# Side-chain recognition between a minibinder and a Spirochaetaceae DRTGG domain

Target, a DRTGG domain-containing protein from Spirochaetaceae: MSKKTKRLLDLCNSLGLVTFGGSDEQMNAEIFHVMACDLMSDVLTVDHDGFLLITSLASDQVARTADIVGAAGIVLVNGKKPQPALQTLAGQLGIPLLGTDLPCYEFCLALGRVYSEPLQAET

Starting minibinder, 82 residues: RLSIYVIRIIRILNSKVSDPEKREQLATILEWLQYLLERRPVSEDQMEAAARNILRYAGLPPEDQPELRELFMRWYRELQGN

This is the structural model for those sequences.
């Protein structure tokens, strides 16, 4: 994964992610590092550019933590809908907020396959 | 219950951060970090990253805060057994 990058928009399209918020410019962020975690204290130790936070938590604390560490985006798994406070705060902070119906493990596997597959020229 | 280093960090942050909401969030973040340090091994690099993230969130460039960074690392060593 360290040698290949994907933009958040590319991941959204490849994985069929639902968009709850995020401008076109924010969706162009390159993603270099991912962490799937529901314990926000562990997220505090992350210091990576292009960080994508994957979580099953739907409260506004997710956006507060993402802001603190400078995350490039948030993906909610298990079909979770963001609480209104989360969606509002993520929008105010300029952090893309996305969702998937996949459980966390299956989503992380699907994400890993996207990074492992070679680019193909479509005809 | 709280480490003397956490108390000193809170006092310095409160002297530098005037926004009450940001002060409350910083106190919450420090409590989370103490909980983590009491229960899990944390590497020195991870603690440095947490300290930098917390200082940036407070609006304090980490490079300008050697006293605070040292307090974070003394707190870390107290709880991680160094």
């Amino acid at each position: 994964m360290s040698k290949k990058t994907k933009r958040l928009l590319d991941l959204c399209n490849s994985l069929g992610l639902v968009t709850f918020g995020g401008s076109d410019e924010q969706m162009n962020a390159e993603i270099f590092h991912v962490m799937a975690c529901d314990l926000m204290s562990d997220v505090l130790t992350v210091d990576h550019d292009g960080f994508l936070l994957i979580t099953s938590l739907a409260s506004d604390q997710v956006a507060r933590t993402a802001d603190i560490v400078g995350a490039a985006g948030i993906v909610l798994v298990n079909g979770k809908k963001p609480q209104p406070a989360l969606q509002t705060l993520a929008g105010q902070l300029g952090i893309p907020l996305l969702g998937t119906d996949l459980p966390c493990y299956e989503f992380c596997l699907a994400l890993g396959r996207v990074y492992s597959e070679p680019l193909q020229a479509e005809t | 219950r709280l480490s003397i280093y956490v108390i000193r960090i809170i006092r310095i942050l409160n002297s530098k951060v005037s926004d009450p909401e940001k002060r409350e969030q910083l106190a919450t973040i420090l409590e989370w970090l103490q909980y983590l340090l009491e229960r899990r091994p944390v590497s020195e690099d991870q603690m440095e990253a947490a300290a930098r993230n917390i200082l940036r969130y407070a609006g304090l460039p980490p490079e300008d805060q050697p006293e605070l960074r040292e307090l974070f690392m003394r707190w870390y060593r107290e709880l991680q057994g160094n």

The site on the target was mostly helical. It combined nonpolar side chains (Leu39, Met40, Leu44, Ile68, Val69) with polar ones (Ser41, Thr45, Gln61, Arg64) and the acids Asp42, Asp47 and Asp67. The binder approached it with its second and third helices and the loop between them.

All structures and effects described here were predicted by a structural model and remain unverified by experiment. Each candidate was compared with the reference, the best design up to that point.

## W32M

The replacement W32M, in binder helix 2, increased predicted affinity. Trp32 had rested against the target's Met40 and Gln61; methionine kept Met40 and exchanged Gln61 for Ser41 and Leu44. A flexible nonpolar chain probably followed this surface better than a rigid indole. The candidate became the reference.

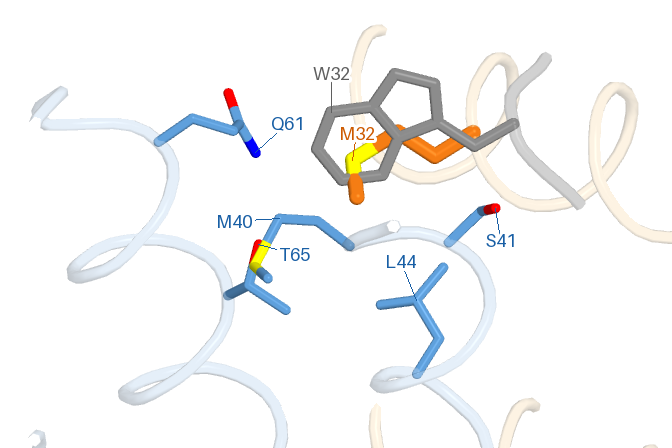
W32M, with the old side chain in gray, the new in orange, and target residues including Met40, Ser41, Leu44 and Gln61 in blue. Here and below, any dashes link polar atoms that lie close in one sampled model; the discussion ignores those that don't recur across predictions.

## L30M

L30M, also in helix 2, was predicted to be helpful and was carried forward. Neither leucine nor methionine touched the target consistently, so the contacts did not explain the gain.

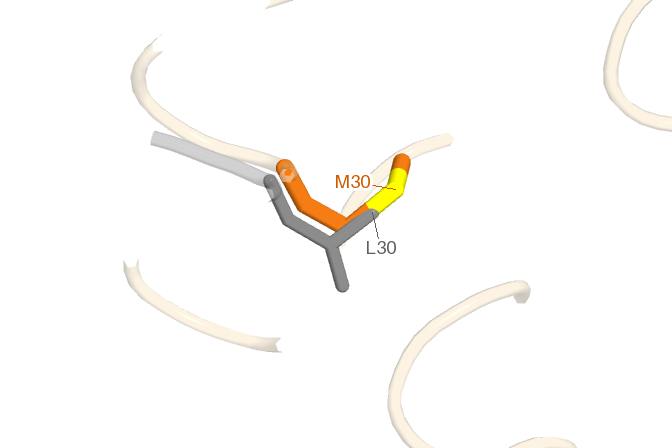
L30M, with no target residue near enough to be drawn.

## Y57W

With Y57W, in helix 3, predicted affinity increased greatly. Tyrosine had packed against the target's Ile68. Tryptophan retained that contact, lay against Asp67 and hydrogen-bonded to it, while binder Leu33 came into contact with target Leu44. The indole likely suited this spot by offering both a broad nonpolar face and an NH donor for the neighboring acid. The new reference carried W32M, L30M and Y57W.

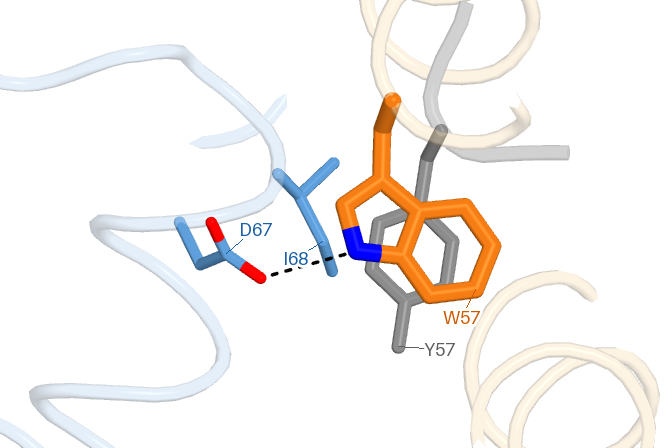
Y57W beside the target's Asp67 and Ile68.

## Q25T

Predicted affinity decreased with Q25T, which was not kept. This helix 2 position only grazed the target's Arg64, whether it held glutamine or threonine. The contacts offered no clear cause, although β-branched threonine is generally less comfortable in a helix.

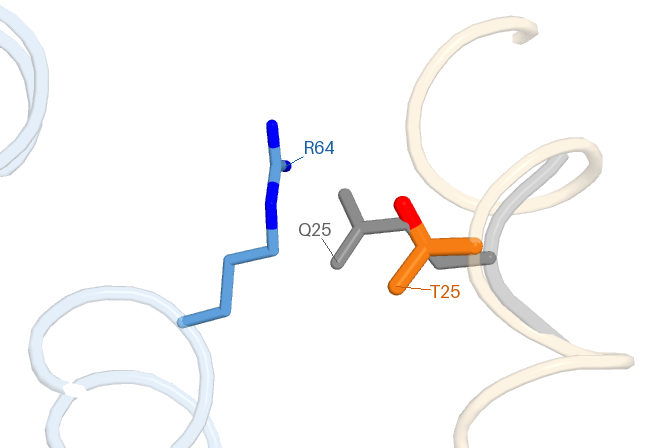
Q25T near the target's Arg64.

## L36A

L36A was predicted to be harmful and was set aside. Leu36, in helix 2, had covered the target's Ser41 and Asp42, whereas alanine reached only Ser41. Binder Leu33 also parted from target Leu44. The methyl group was probably too small to fill the space.

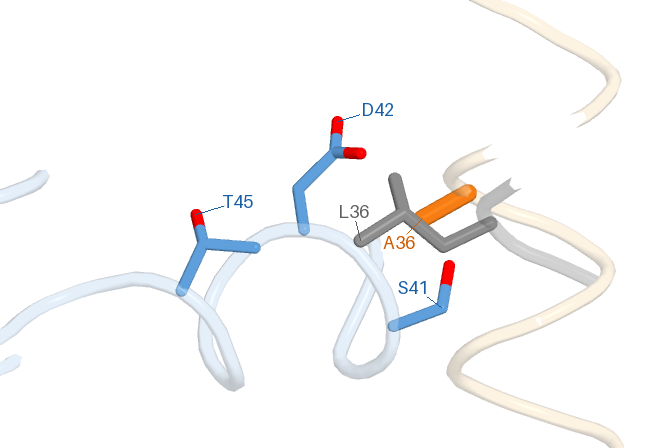
L36A with the target's Ser41, Asp42 and Thr45.

## N53I

A large decrease in predicted affinity followed N53I, in helix 3. Asn53 had hydrogen-bonded to the target backbone at Leu44 and Val46 while touching Val69. Isoleucine packed against Thr45, Val46, Asp47, Ile68 and Val69, but its hydrocarbon side chain could form no such bonds. Binder Trp57 lost its hydrogen bond to Asp67, and binder Leu33 and Ala50 lost their packing. Wider contact apparently could not compensate for leaving backbone groups without a partner, and asparagine stayed.

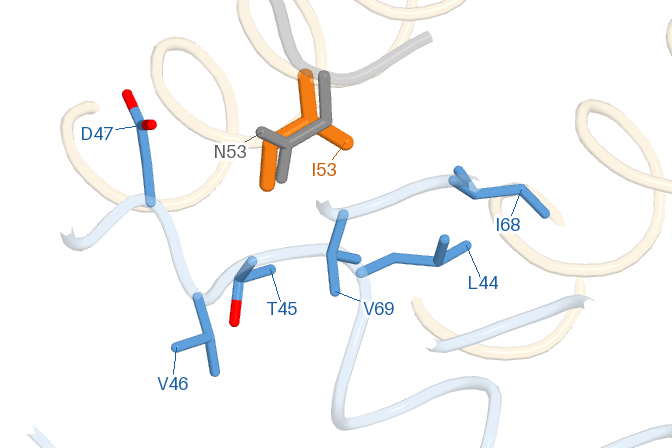
N53I among the target's Leu44, Thr45, Val46, Asp47, Ile68 and Val69.

## R40Q

R40Q, in the binder's loop, was predicted to be harmless but brought no gain, so the reference stood. Arginine's salt bridge to target Asp42 gave way to glutamine packing against Leu39 and Ser41, with hydrogen bonds to the latter's side chain and backbone. The pose shifted: binder Met32 moved from Met40 and Leu44 to Gln61 and Arg64, Leu36 reached Met40, and Leu33 left Leu44. The new interactions seemed to balance those lost.

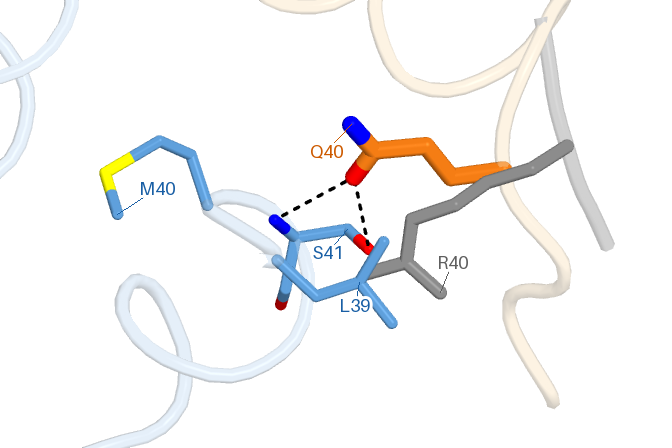
R40Q near the target's Leu39, Met40 and Ser41, with the old binder superposed on the new pose.

## L36Y

L36Y was predicted to be strongly harmful and was discarded. Tyrosine kept leucine's contact with target Ser41 and gave up Asp42, instead meeting Leu39 and Met40 and hydrogen-bonding to Gln61. Binder Met32 traded Leu44 for Gln61, and binder Tyr35 lost Leu39. Accommodating the ring probably disturbed the surrounding packing more than the new bond could repay.

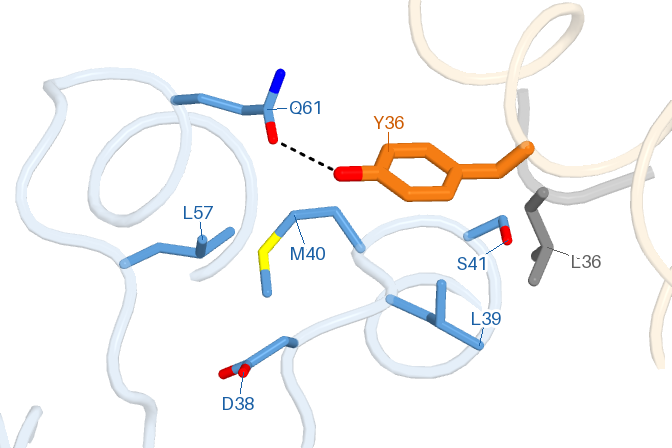
L36Y near the target's Leu39, Met40, Ser41 and Gln61, with the old binder superposed on the new pose.

## L33Q

Predicted affinity decreased sharply with L33Q, in helix 2. Glutamine still touched the target's Leu44, but presented a polar amide to a nonpolar partner. Binder Met32 left Met40 and Leu44 for Arg64, Leu36 took up contact with that nonpolar pair, and Tyr35 lost Leu39. The rearrangement suggested that this patch needed hydrocarbon at position 33, where leucine was retained.

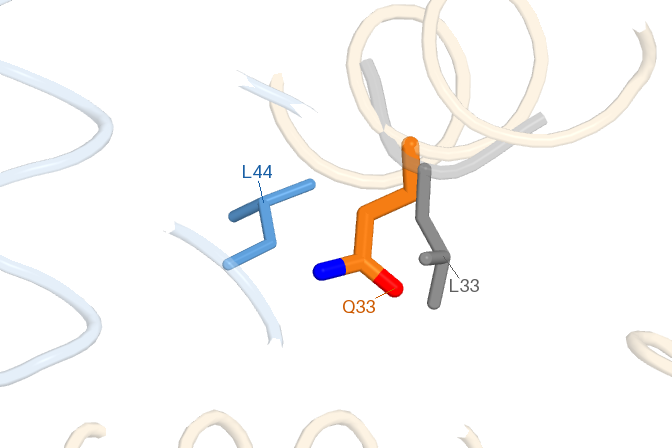
L33Q beside the target's Leu44, with the old binder superposed on the new pose.

## N53H

N53H greatly decreased predicted affinity and was not adopted. Histidine preserved asparagine's hydrogen bond to the target backbone at Val46 and packed against Ile68 and Val69, but missed the bond to Leu44. Binder Ala50 lost Thr45, and binder Arg56 lost its salt bridge to Asp47. Together with N53I, this suggested that polarity alone was insufficient and that the compact amide's geometry mattered.

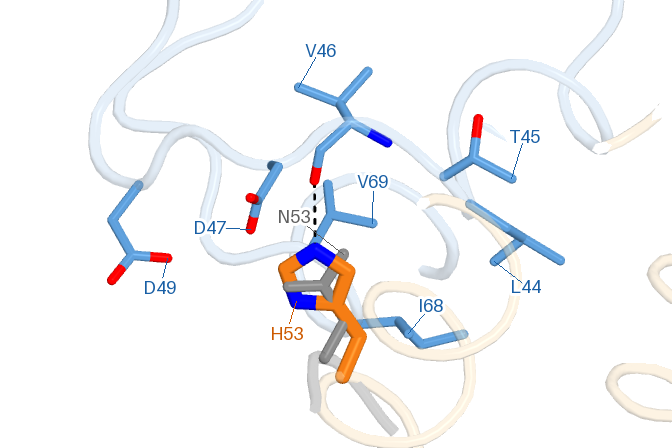
N53H among target residues including Leu44, Val46, Ile68 and Val69.

## L36P

The model predicted L36P to be very harmful, and the reference was unchanged. Proline touched the target's Leu39 and Ser41 but lost leucine's contact with Asp42. Neighboring contacts were reshuffled, with binder Tyr35 leaving Leu39 and Ala49 replacing Ala50 against Thr45. Lacking a backbone NH, proline may also have distorted helix 2.

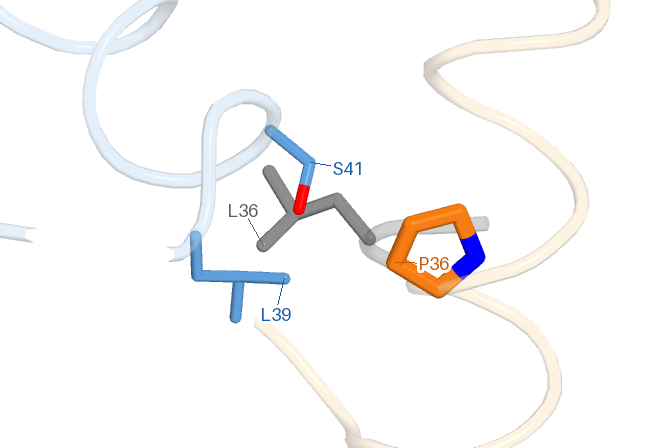
L36P near the target's Leu39 and Ser41, with the old binder superposed on the new pose.

## Q25Y

Q25Y left predicted affinity essentially unchanged and was not carried forward. Tyrosine packed against the target's Arg64, which glutamine had only brushed. Aromatic rings often pair well with arginine, but this closer contact evidently added little.

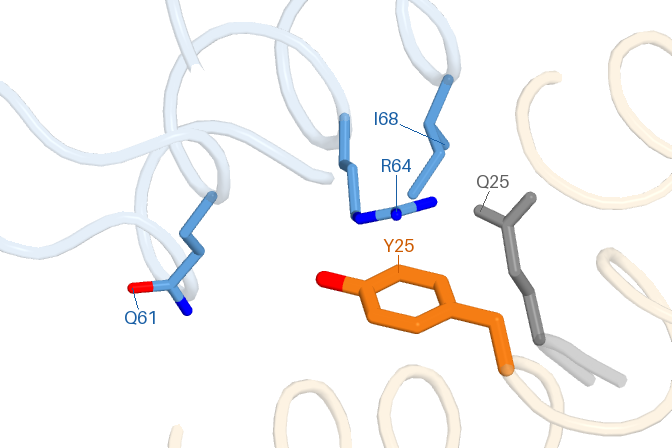
Q25Y with the target's Gln61, Arg64 and Ile68.

## L36F

For L36F, predicted affinity decreased steeply, and the candidate was dropped. The model could not place this binder reliably, so no new contacts could be compared with leucine's on target Ser41 and Asp42. Since alanine, proline and tyrosine had also fared poorly, the position seemed to require leucine's particular size and shape.

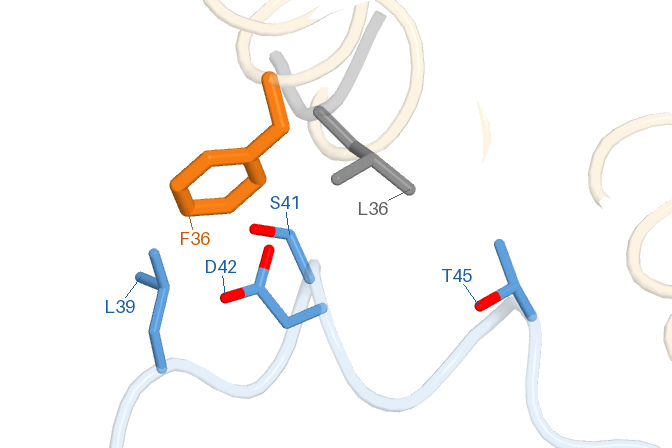
L36F laid onto the earlier design's pose, near the target's Leu39, Ser41, Asp42 and Thr45.

## R52Y

R52Y, in helix 3, was predicted to be harmful, so arginine remained. Arg52 had formed a salt bridge with the target's Asp47, whereas tyrosine found no lasting partner. The bridge from binder Arg56 to the same acid also disappeared, suggesting that the arginines held it cooperatively.

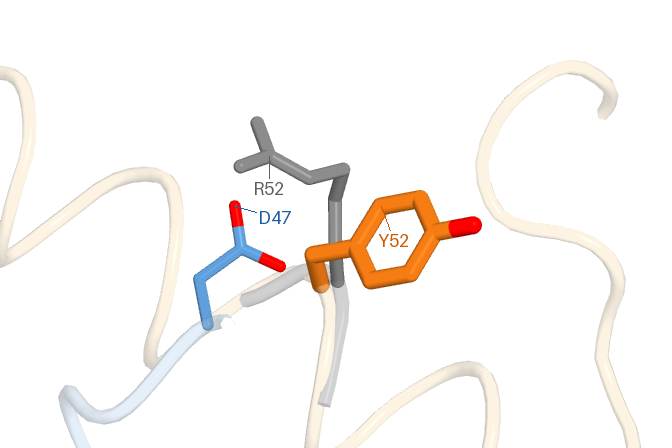
R52Y near the target's Asp47.

## A49H

Predicted affinity decreased with A49H, in helix 3, and alanine was kept. Alanine had made only glancing contact with the target's Thr45 and Asp47. Histidine packed against both and hydrogen-bonded to the Thr45 backbone. These added contacts did not account for the decrease, though crowding or the cost of burying a polar ring might have contributed.

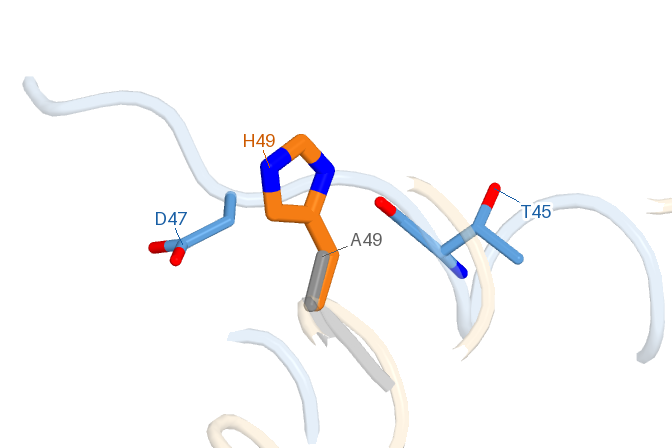
A49H beside the target's Thr45 and Asp47.

## W57E

W57E was predicted to be severely harmful and was rejected. No dependable binding arrangement emerged. Glutamate removed the ring that had covered the target's Asp67 and Ile68, along with its hydrogen-bond donor, and would probably have been repelled by Asp67.

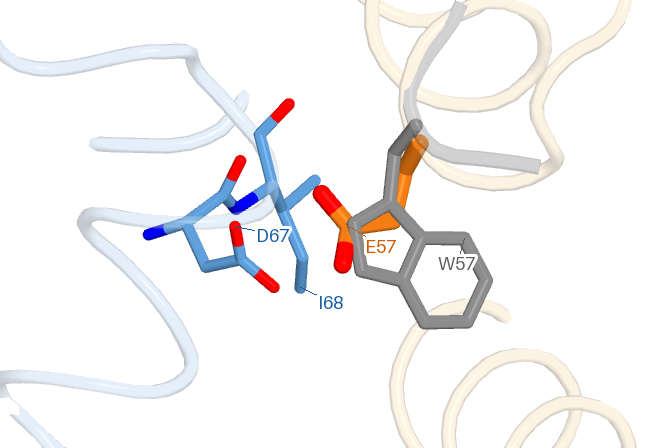
W57E laid onto the earlier design's pose, beside the target's Asp67 and Ile68.

## The resulting design

The best design combined L30M, W32M and Y57W. Its predicted affinity was much higher than that of the starting binder, and its interface was modelled with confidence.

Final sequence: RLSIYVIRIIRILNSKVSDPEKREQLATIMEMLQYLLERRPVSEDQMEAAARNILRWAGLPPEDQPELRELFMRWYRELQGN

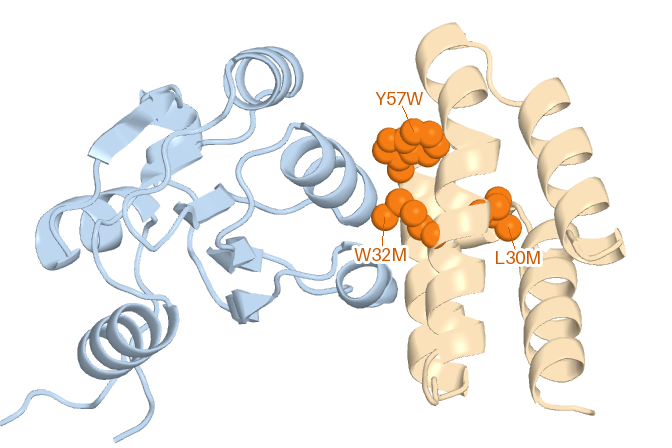
The final complex, with the target in pale blue, the binder in pale orange and the side chains changed by L30M, W32M and Y57W as orange spheres.

## What the target wants from a binder

On binder helix 2, the predictions favored nonpolar side chains of moderate size: Met32 against target Met40 and Leu44, Leu33 against Leu44, and Leu36 over Ser41 and Asp42. Met30 was preferred without an evident interface role.

On helix 3, they favored precisely placed polar groups: the Asn53 amide for the target backbone at Leu44 and Val46, Arg52 alongside Arg56 for Asp47, and Trp57 to cover Ile68 while donating a hydrogen bond to Asp67. Binder positions 25 and 40 were more forgiving, accepting tyrosine and glutamine respectively.

The predictions argued most strongly against aromatic rings or proline at binder position 36, a polar amide at 33, bulkier substitutes for Asn53, and an acid at 57. Milder penalties attended threonine at 25, alanine at 36, histidine at 49 and tyrosine at 52. Extra contacts were no reliable guide to predicted affinity, especially when they displaced existing packing or hydrogen bonds.